Q: The target is the ribosomal processing cysteine protease Prp from Peptoniphilus.

Target sequence: MTRIDLYKKGDYYYGFKSCGHAEGDFDTLVCSSISTLTQTLYFTLIEKLGISESDISDTQGDGLLKIEILKSEIFKRNDIQTCFEFMIKGIELIDEAYPGYLTLKKVEVQND

Starting minibinder: MNMAEIQLIQFKLALAAVEINVEELEEAERKAGSGGERRRVRESKEVLAAMAELLAENLEELKRNHGELLDEDETNEVIDRLYEGARRLKN

Predicted structure:
């Protein structure tokens, strides 16, 4: 089962955490589909939108991927939000197609 | 199911997300009333077109490497629709 937490600050997505492991064929399919979406997000940020790697915190290991954009002036950009919304729509479609193989949770970060 | 077929399914799910976003952005473009709204819609269209092209290119690579394991017509349809989504977004 794959667990996905989407990090929000106000109305802005700024990152996500994906953790879990694949057990069986449908877990593998769901995990691979999420990886395609998350890799598409990352490379769009770097290669197409020119975000510096130093402005992105990424942690990867042992069934964990965590990505955070570190500056609010960056993640408040409309093009950045479009990237997150595309990834999220894709994850929602996976969840609809394969119920029980992932969880998707929005984590609201409180100011102050 | 083989690994290539599994990967094709993930591209089909991504295509569905692309096509939904294309429809939403085309509607937003028709409804945009201010210069700021039009600029934001255009920015969103540009980045989504880039994402759709990246997906199409990656599926072409899968087809090149493992195309003998895939339904050719189904695979080509997904590639074509990803590029068509990108083309619509660039208009």
């Amino acid at each position: 089962m794959t667990r996905i937490d989407l990090y929000k600050k106000g109305d802005y997505y700024y990152g996500f955490k994906s953790c879990g492991h694949a057990e069986g064929d449908f877990d593998t399919l769901v995990c691979s589909s999420i990886s395609t979406l998350t890799q598409t997000l990352y490379f769009t940020l770097i290669e197409k939108l020119g975000i510096s790697e130093s402005d992105i915190s990424d942690t990867q290991g042992d069934g964990l991927l965590k990505i955070e954009i570190l500056k609010s002036e960056i993640f408040k950009r409309n093009d950045i939000q479009t990237c997150f919304e595309f990834m999220i729509k894709g994850i929602e479609l996976i969840d609809e197609a394969y119920p029980g193989y992932l969880t998707l949770k929005k984590v609201e970060v409180q100011n102050d | 199911m083989n690994m290539a077929e599994i990967q094709l399914i993930q591209f089909k799910l991504a295509l569905a997300a692309v096509e939904i976003n294309v429809e939403e952005l085309e509607e937003a473009e028709r409804k945009a009333g201010s210069g700021g709204e039009r600029r934001r819609v255009r920015e969103s269209k540009e980045v989504l077109a880039a994402m759709a092209e990246l997906l199409a290119e990656n599926l072409e690579e899968l087809k090149r490497n493992h195309g003998e394991l895939l339904d050719e017509d189904e695979t080509n349809e997904v590639i074509d629709r990803l590029y068509e989504g990108a083309r619509r977004l660039k208009n």

A: All structures and outcomes here are computed predictions, untested by experiment.

Q: The first step changes binder valine 47 to glutamine. In helix 2, the valine rests against the target's Leu49, Asp79 and Thr82. Is the predicted effect on affinity enhancing, neutral or detrimental?

A: Strongly detrimental. No reliable bound arrangement emerges, so the start remains the reference. A longer, polar side chain probably suits this partly nonpolar site poorly.

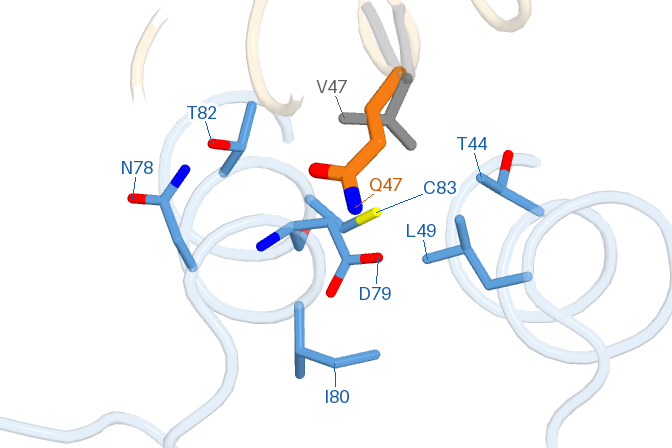
Valine 47 to glutamine, overlaid on the reference pose near target Leu49, Asp79 and Thr82, with the old side chain gray, the new orange and target residues blue. The close-ups each come from a single predicted structure, whose polar contacts are dashed; the text counts only contacts that most of the models share.

Q: Binder arginine 87 to glutamate alters a helix 3 residue with no consistent target contact. What is the predicted consequence for binding?

A: None. Glutamate makes no lasting contact either, which may explain why reversing the charge matters so little. The reference keeps arginine.

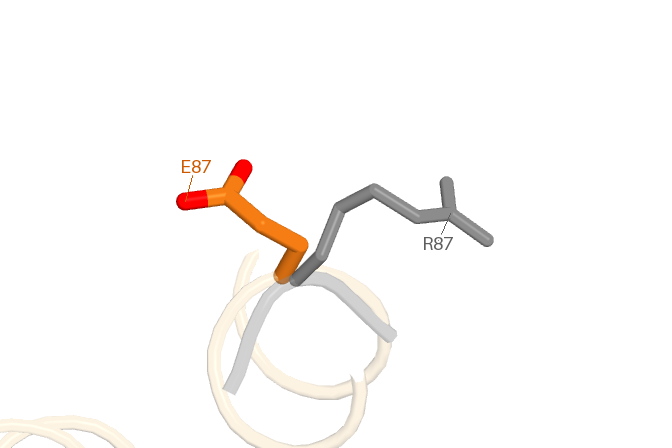
Arginine 87 to glutamate, with no target residue close enough to draw.

Q: What's the verdict on binder leucine 48 to methionine with methionine 51 to alanine? Both original residues touch target Phe86, and Met51 also meets target Thr40, Thr44 and Cys83.

A: Unfavourable, with much weaker predicted binding and no dependable placement. Alanine may leave a cavity, though the two replacements cannot be judged separately.

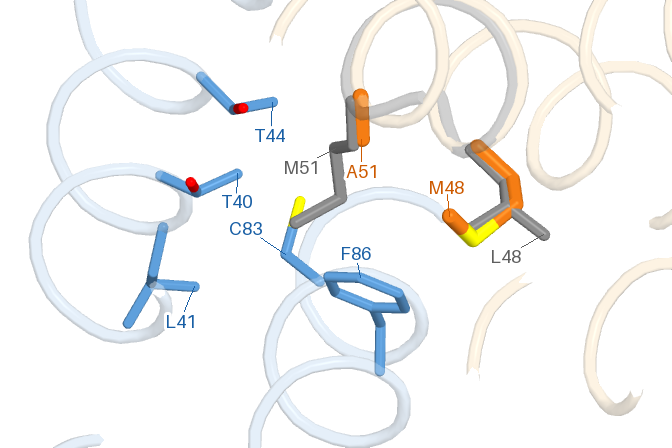
Leucine 48 to methionine and methionine 51 to alanine, overlaid on the reference pose near target Thr40, Cys83 and Phe86.

Q: Binder Leu54, in helix 2, lies against target Thr40. How would you classify leucine 54 to serine?

A: Highly detrimental to modelled affinity. The binder's position becomes uncertain, plausibly because small, polar serine cannot cover the surface that leucine buries.

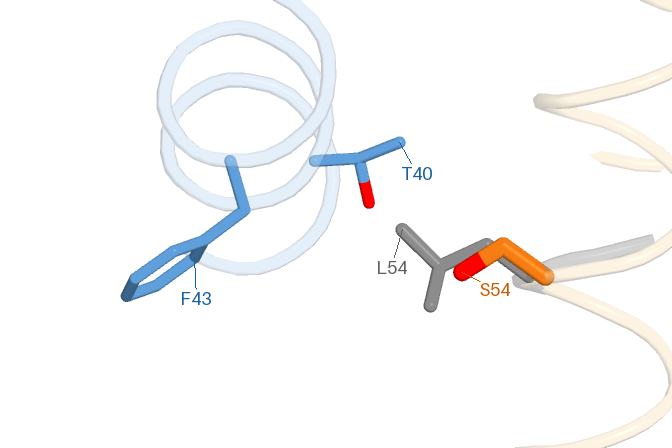
Leucine 54 to serine, beside target Thr40 and Phe43.

Q: Next come binder alanine 16 to isoleucine and alanine 50 to arginine. Ala16 grazes target Leu93, while Ala50 contacts target Lys48. What is the consequence, briefly?

A: A steep decline in predicted binding, without a well-defined complex. Arginine might repel the lysine, or either larger residue might crowd the interface.

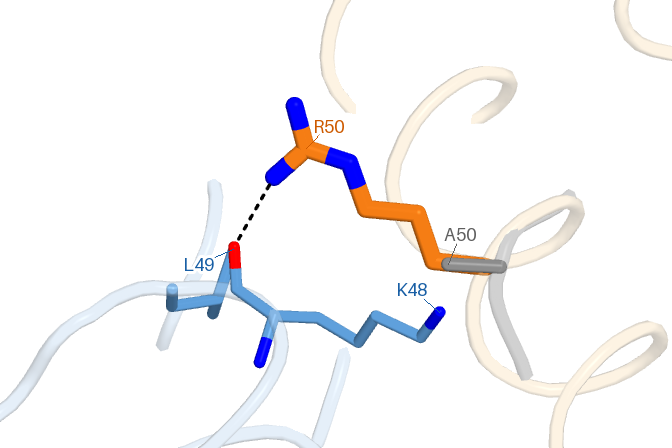
Alanine 50 to arginine, near target Lys48 and Leu49.

Q: Binder Arg40 touches target Asn78 and shares a backbone hydrogen bond with it, while binder Ser44 hydrogen-bonds to target Asn78 and Thr82. Your verdict on arginine 40 to leucine plus serine 44 to tyrosine?

A: Unfavourable: expected binding is far weaker, and the binder has no clear seat. Tyrosine may be too large for serine's polar niche, but leucine could contribute too.

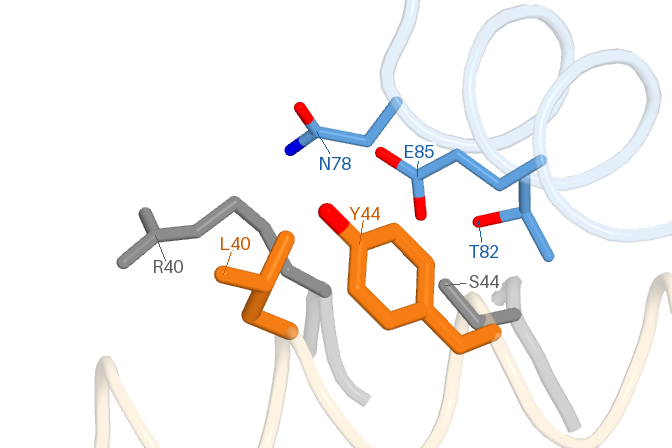
Arginine 40 to leucine and serine 44 to tyrosine, near target Asn78, Thr82 and Glu85.

Q: Binder Glu43 only brushes target Asn78. Is glutamate 43 to glutamine enhancing, neutral or detrimental?

A: Detrimental to predicted affinity. Glutamine hydrogen-bonds to Asn78, and binder Leu54 gains contact with target Thr44 and Lys48, so the contacts don't explain the loss.

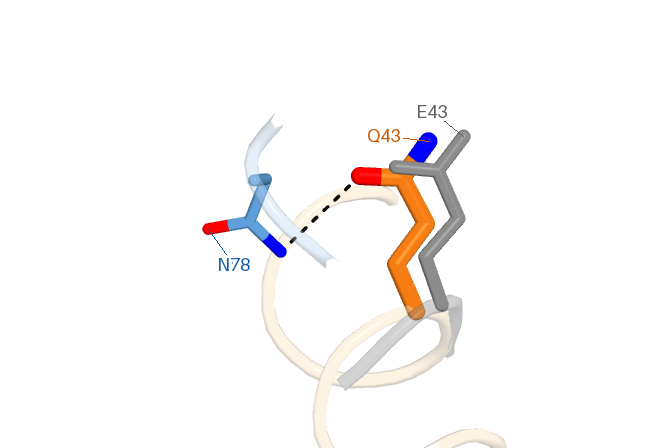
Glutamate 43 to glutamine, beside target Asn78.

Q: In helix 1, binder Gln10 touches target Ser32 and Ser33 and hydrogen-bonds to Thr36. What follows from glutamine 10 to phenylalanine, together with valine 47 to leucine at the site by target Leu49, Asp79 and Thr82?

A: A large decline in computed binding, with no trustworthy pose. Phenylalanine cannot make that hydrogen bond, and extra bulk at either position may obstruct the fit.

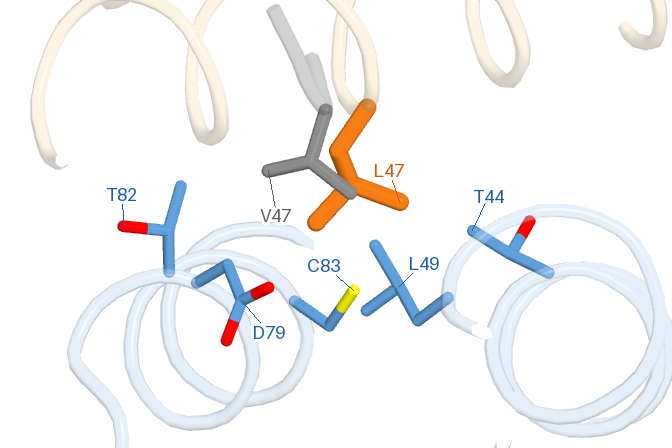
Valine 47 to leucine, among target Leu49, Asp79 and Thr82.

Q: What's the verdict on binder serine 44 to histidine with methionine 51 to tyrosine? The serine bonds to target Asn78 and Thr82, and the methionine sits among target Thr40, Thr44, Cys83 and Phe86.

A: Unfavourable, with far weaker binding predicted and the docking unresolved. One or both rings may be hard to accommodate. The start is still the reference.

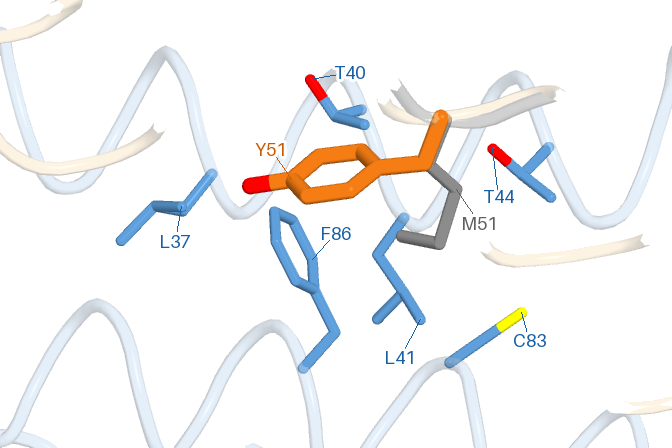
Methionine 51 to tyrosine, overlaid on the reference pose near target Thr40, Thr44, Cys83 and Phe86.

Q: In helix 1, binder Leu13 skims target Ser33, Leu93, Ile94, Ala97 and Tyr98, and binder Asn21 just reaches target Phe86 and Lys89. How do you classify leucine 13 to phenylalanine with asparagine 21 to methionine?

A: Strongly enhancing for predicted affinity, and this becomes the reference. Phe13 settles against target Leu93, Ile94, Ala97 and Tyr98, and Met21 against target Glu85, Phe86 and Lys89. Binder Glu24 also gains a salt bridge to that lysine. Larger nonpolar side chains seem to fill loosely occupied space, though neither can be credited alone.

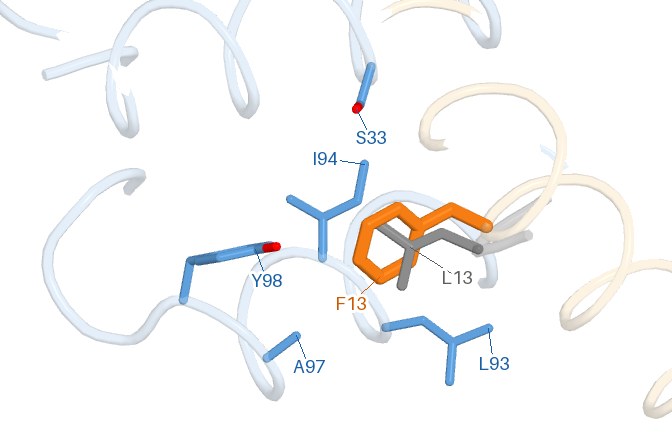
Leucine 13 to phenylalanine, near target Leu93, Ile94, Ala97 and Tyr98.

Q: Binder Met51 and Leu54 both contact target Thr40, with Met51 also against target Thr44, Cys83 and Phe86. What is the consequence of methionine 51 to glutamate plus leucine 54 to phenylalanine?

A: Essentially none for modelled binding, so the reference stands. Glu51 keeps methionine's partners and Phe54 adds target Phe43, while binder Leu55 loses target Thr40. The aromatic contact might offset a cost of burying charge.

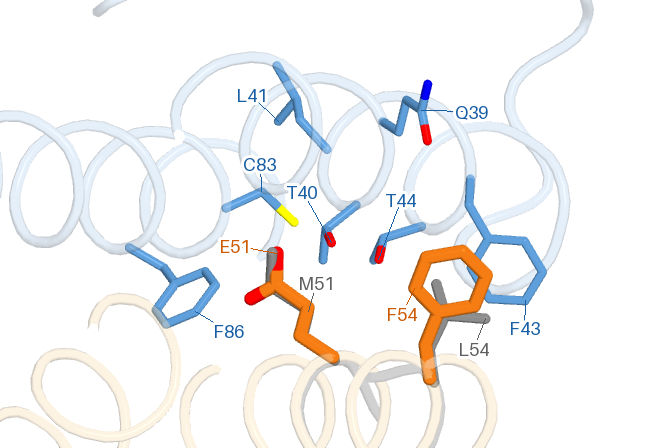
Methionine 51 to glutamate and leucine 54 to phenylalanine, near target Thr40, Phe43 and Phe86.

Q: And the verdict on binder serine 44 to asparagine, where serine hydrogen-bonds to target Asn78 and Thr82?

A: Unfavourable, with weaker predicted binding. Asparagine keeps those bonds and the packing against Thr82, so the contacts leave the drop unexplained.

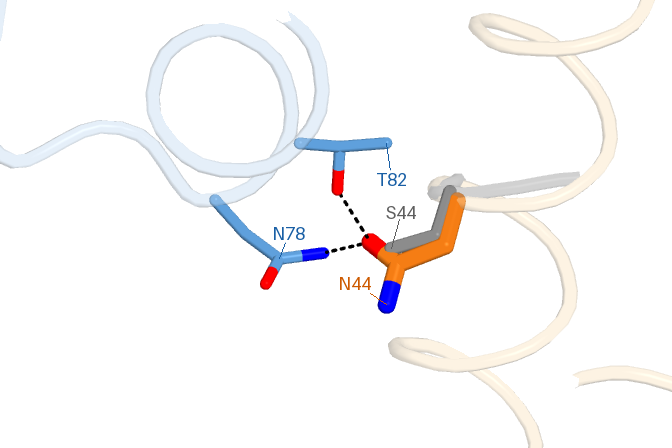
Serine 44 to asparagine, beside target Asn78 and Thr82.

Q: Binder Ala17 lies against target Phe86 and Lys89. How would you class alanine 17 to glutamate, combined with serine 44 to asparagine beside target Asn78 and Thr82?

A: Severely detrimental to expected affinity. Asn44 retains serine's contacts, and Glu17 adds target Leu93 and a hydrogen bond to the target's Gly90 backbone. However, binder Phe13 and Ile20 lose Leu93, and binder Met21 loses target Glu85. Since asparagine alone costs less, glutamate probably adds harm by disturbing the neighbouring packing.

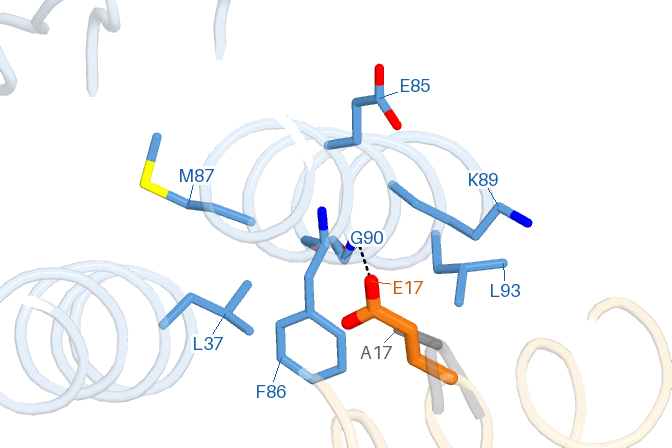
Alanine 17 to glutamate, near target Phe86, Lys89, Gly90 and Leu93.

Q: Binder glutamine 10 to glycine removes a side chain that touches target Ser32, Ser33 and Thr36 and hydrogen-bonds to the threonine. A verdict on the predicted binding consequence?

A: Improvement. This is now the reference. Gly10 makes only faint contact with Ser33 and Thr36. Binder Phe11 gains target Thr36 and binder Leu54 gains target Lys48, while binder Ile6 leaves target Leu29. Removing the side chain may let the helices seat better.

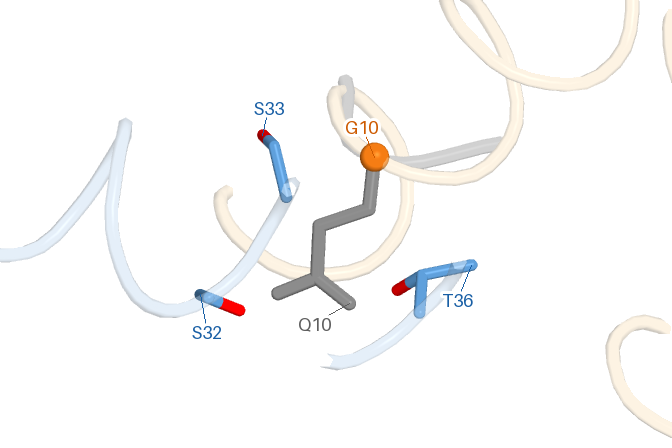
Glutamine 10 to glycine, near target Ser32, Ser33 and Thr36.

Q: What's the verdict on binder glycine 10 to tyrosine with leucine 54 to valine? Gly10 grazes target Ser33 and Thr36, and Leu54 covers target Thr40, Phe43 and Lys48.

A: Unfavourable: computed binding is much weaker. Tyr10 meets target Ser33, Thr36 and Leu37 and hydrogen-bonds to target Thr40, which binder Val54 and Met51 no longer contact. Binder Phe11 loses Thr36, although binder Ile6 regains target Leu29. Tyrosine may act as a wedge, or valine may be too short.

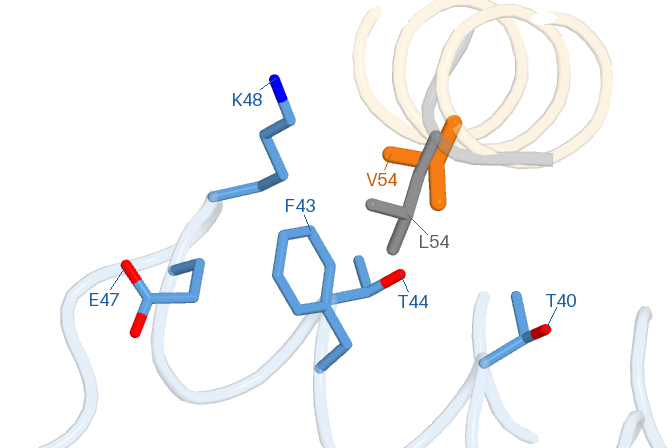
Leucine 54 to valine, near target Thr40, Phe43 and Lys48.

Q: Binder Glu43 lightly touches target Asn78 and Asp79. Does glutamate 43 to serine count as enhancing, neutral or detrimental?

A: Neutral for predicted affinity, so glutamate stays. Serine hydrogen-bonds to Asn78, as glutamine does, suggesting that this bond brings little net benefit.

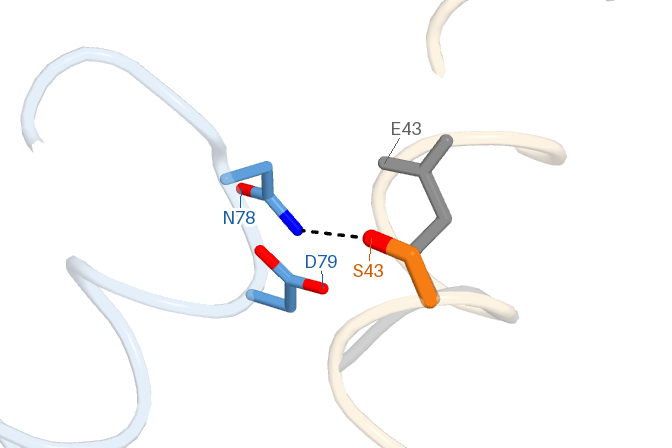
Glutamate 43 to serine, beside target Asn78 and Asp79.

Q: Binder Val47 contacts target Leu49, Asp79 and Thr82, and binder Leu48 contacts target Phe86. How would you sum up valine 47 to leucine with leucine 48 to phenylalanine?

A: A sharp decline in modelled binding. Leu47 trades Asp79 and Thr82 for target Thr44, while Phe48 adds Thr82. Binder Arg40 loses target Asn78 and binder Met21 loses target Lys89. Meanwhile, binder Ile6, Val78 and Arg81 reach target Leu29, Tyr98 and the Ala97 backbone, respectively. The combined bulk may tilt the binder.

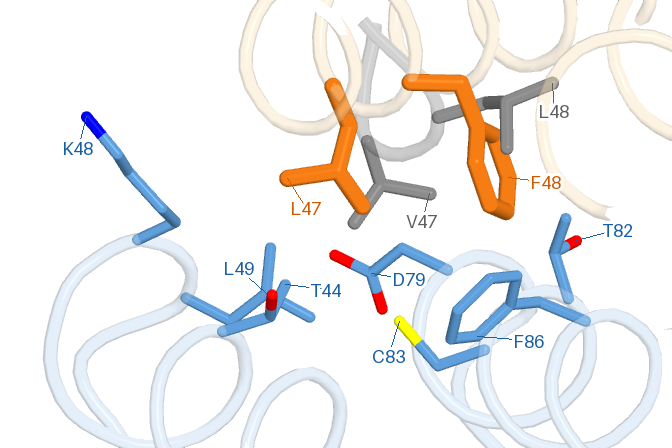
Valine 47 to leucine and leucine 48 to phenylalanine, near target Thr44, Leu49, Thr82 and Phe86.

Q: Which design is best overall?

A: The one carrying leucine 13 to phenylalanine, asparagine 21 to methionine and glutamine 10 to glycine. It is predicted to bind far better than the start, with a confidently modelled interface.

Its sequence: MNMAEIQLIGFKFALAAVEIMVEELEEAERKAGSGGERRRVRESKEVLAAMAELLAENLEELKRNHGELLDEDETNEVIDRLYEGARRLKN

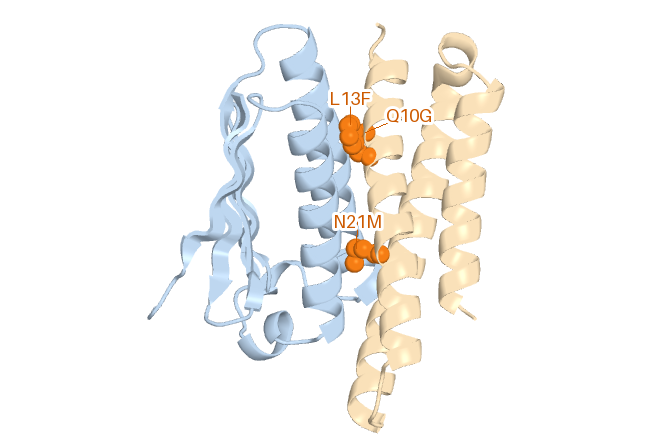
The whole final complex, with the target pale blue, the binder pale orange and side chains differing from the start as orange spheres.

Q: What does this target want from a binder?

A: The predictions favour two helices covering a largely nonpolar surface. On binder helix 1, they favour aromatic Phe13 against target Leu93, Ile94, Ala97 and Tyr98, paired with long, nonpolar Met21 by target Phe86 and Lys89. Acidic binder Glu24 partners that lysine, while binder positions 10 and 17 do best small, as glycine and alanine.

On binder helix 2, they favour small, polar Ser44 by target Asn78 and Thr82, compact Val47 by target Leu49, and a sizeable nonpolar residue at 54 by target Thr40 and Phe43. Binder Val18, Leu48, Met51 and Leu55 surround target Phe86, though glutamate at 51 is tolerated alongside phenylalanine at 54.

They disfavour glutamine at binder positions 43 or 47, asparagine at 44 and serine at 54. Extra bulk at 10, 17, 44, 47 or 50 also looks risky, although that evidence comes mostly from paired replacements. Added hydrogen bonds alone are a poor guide to predicted binding here.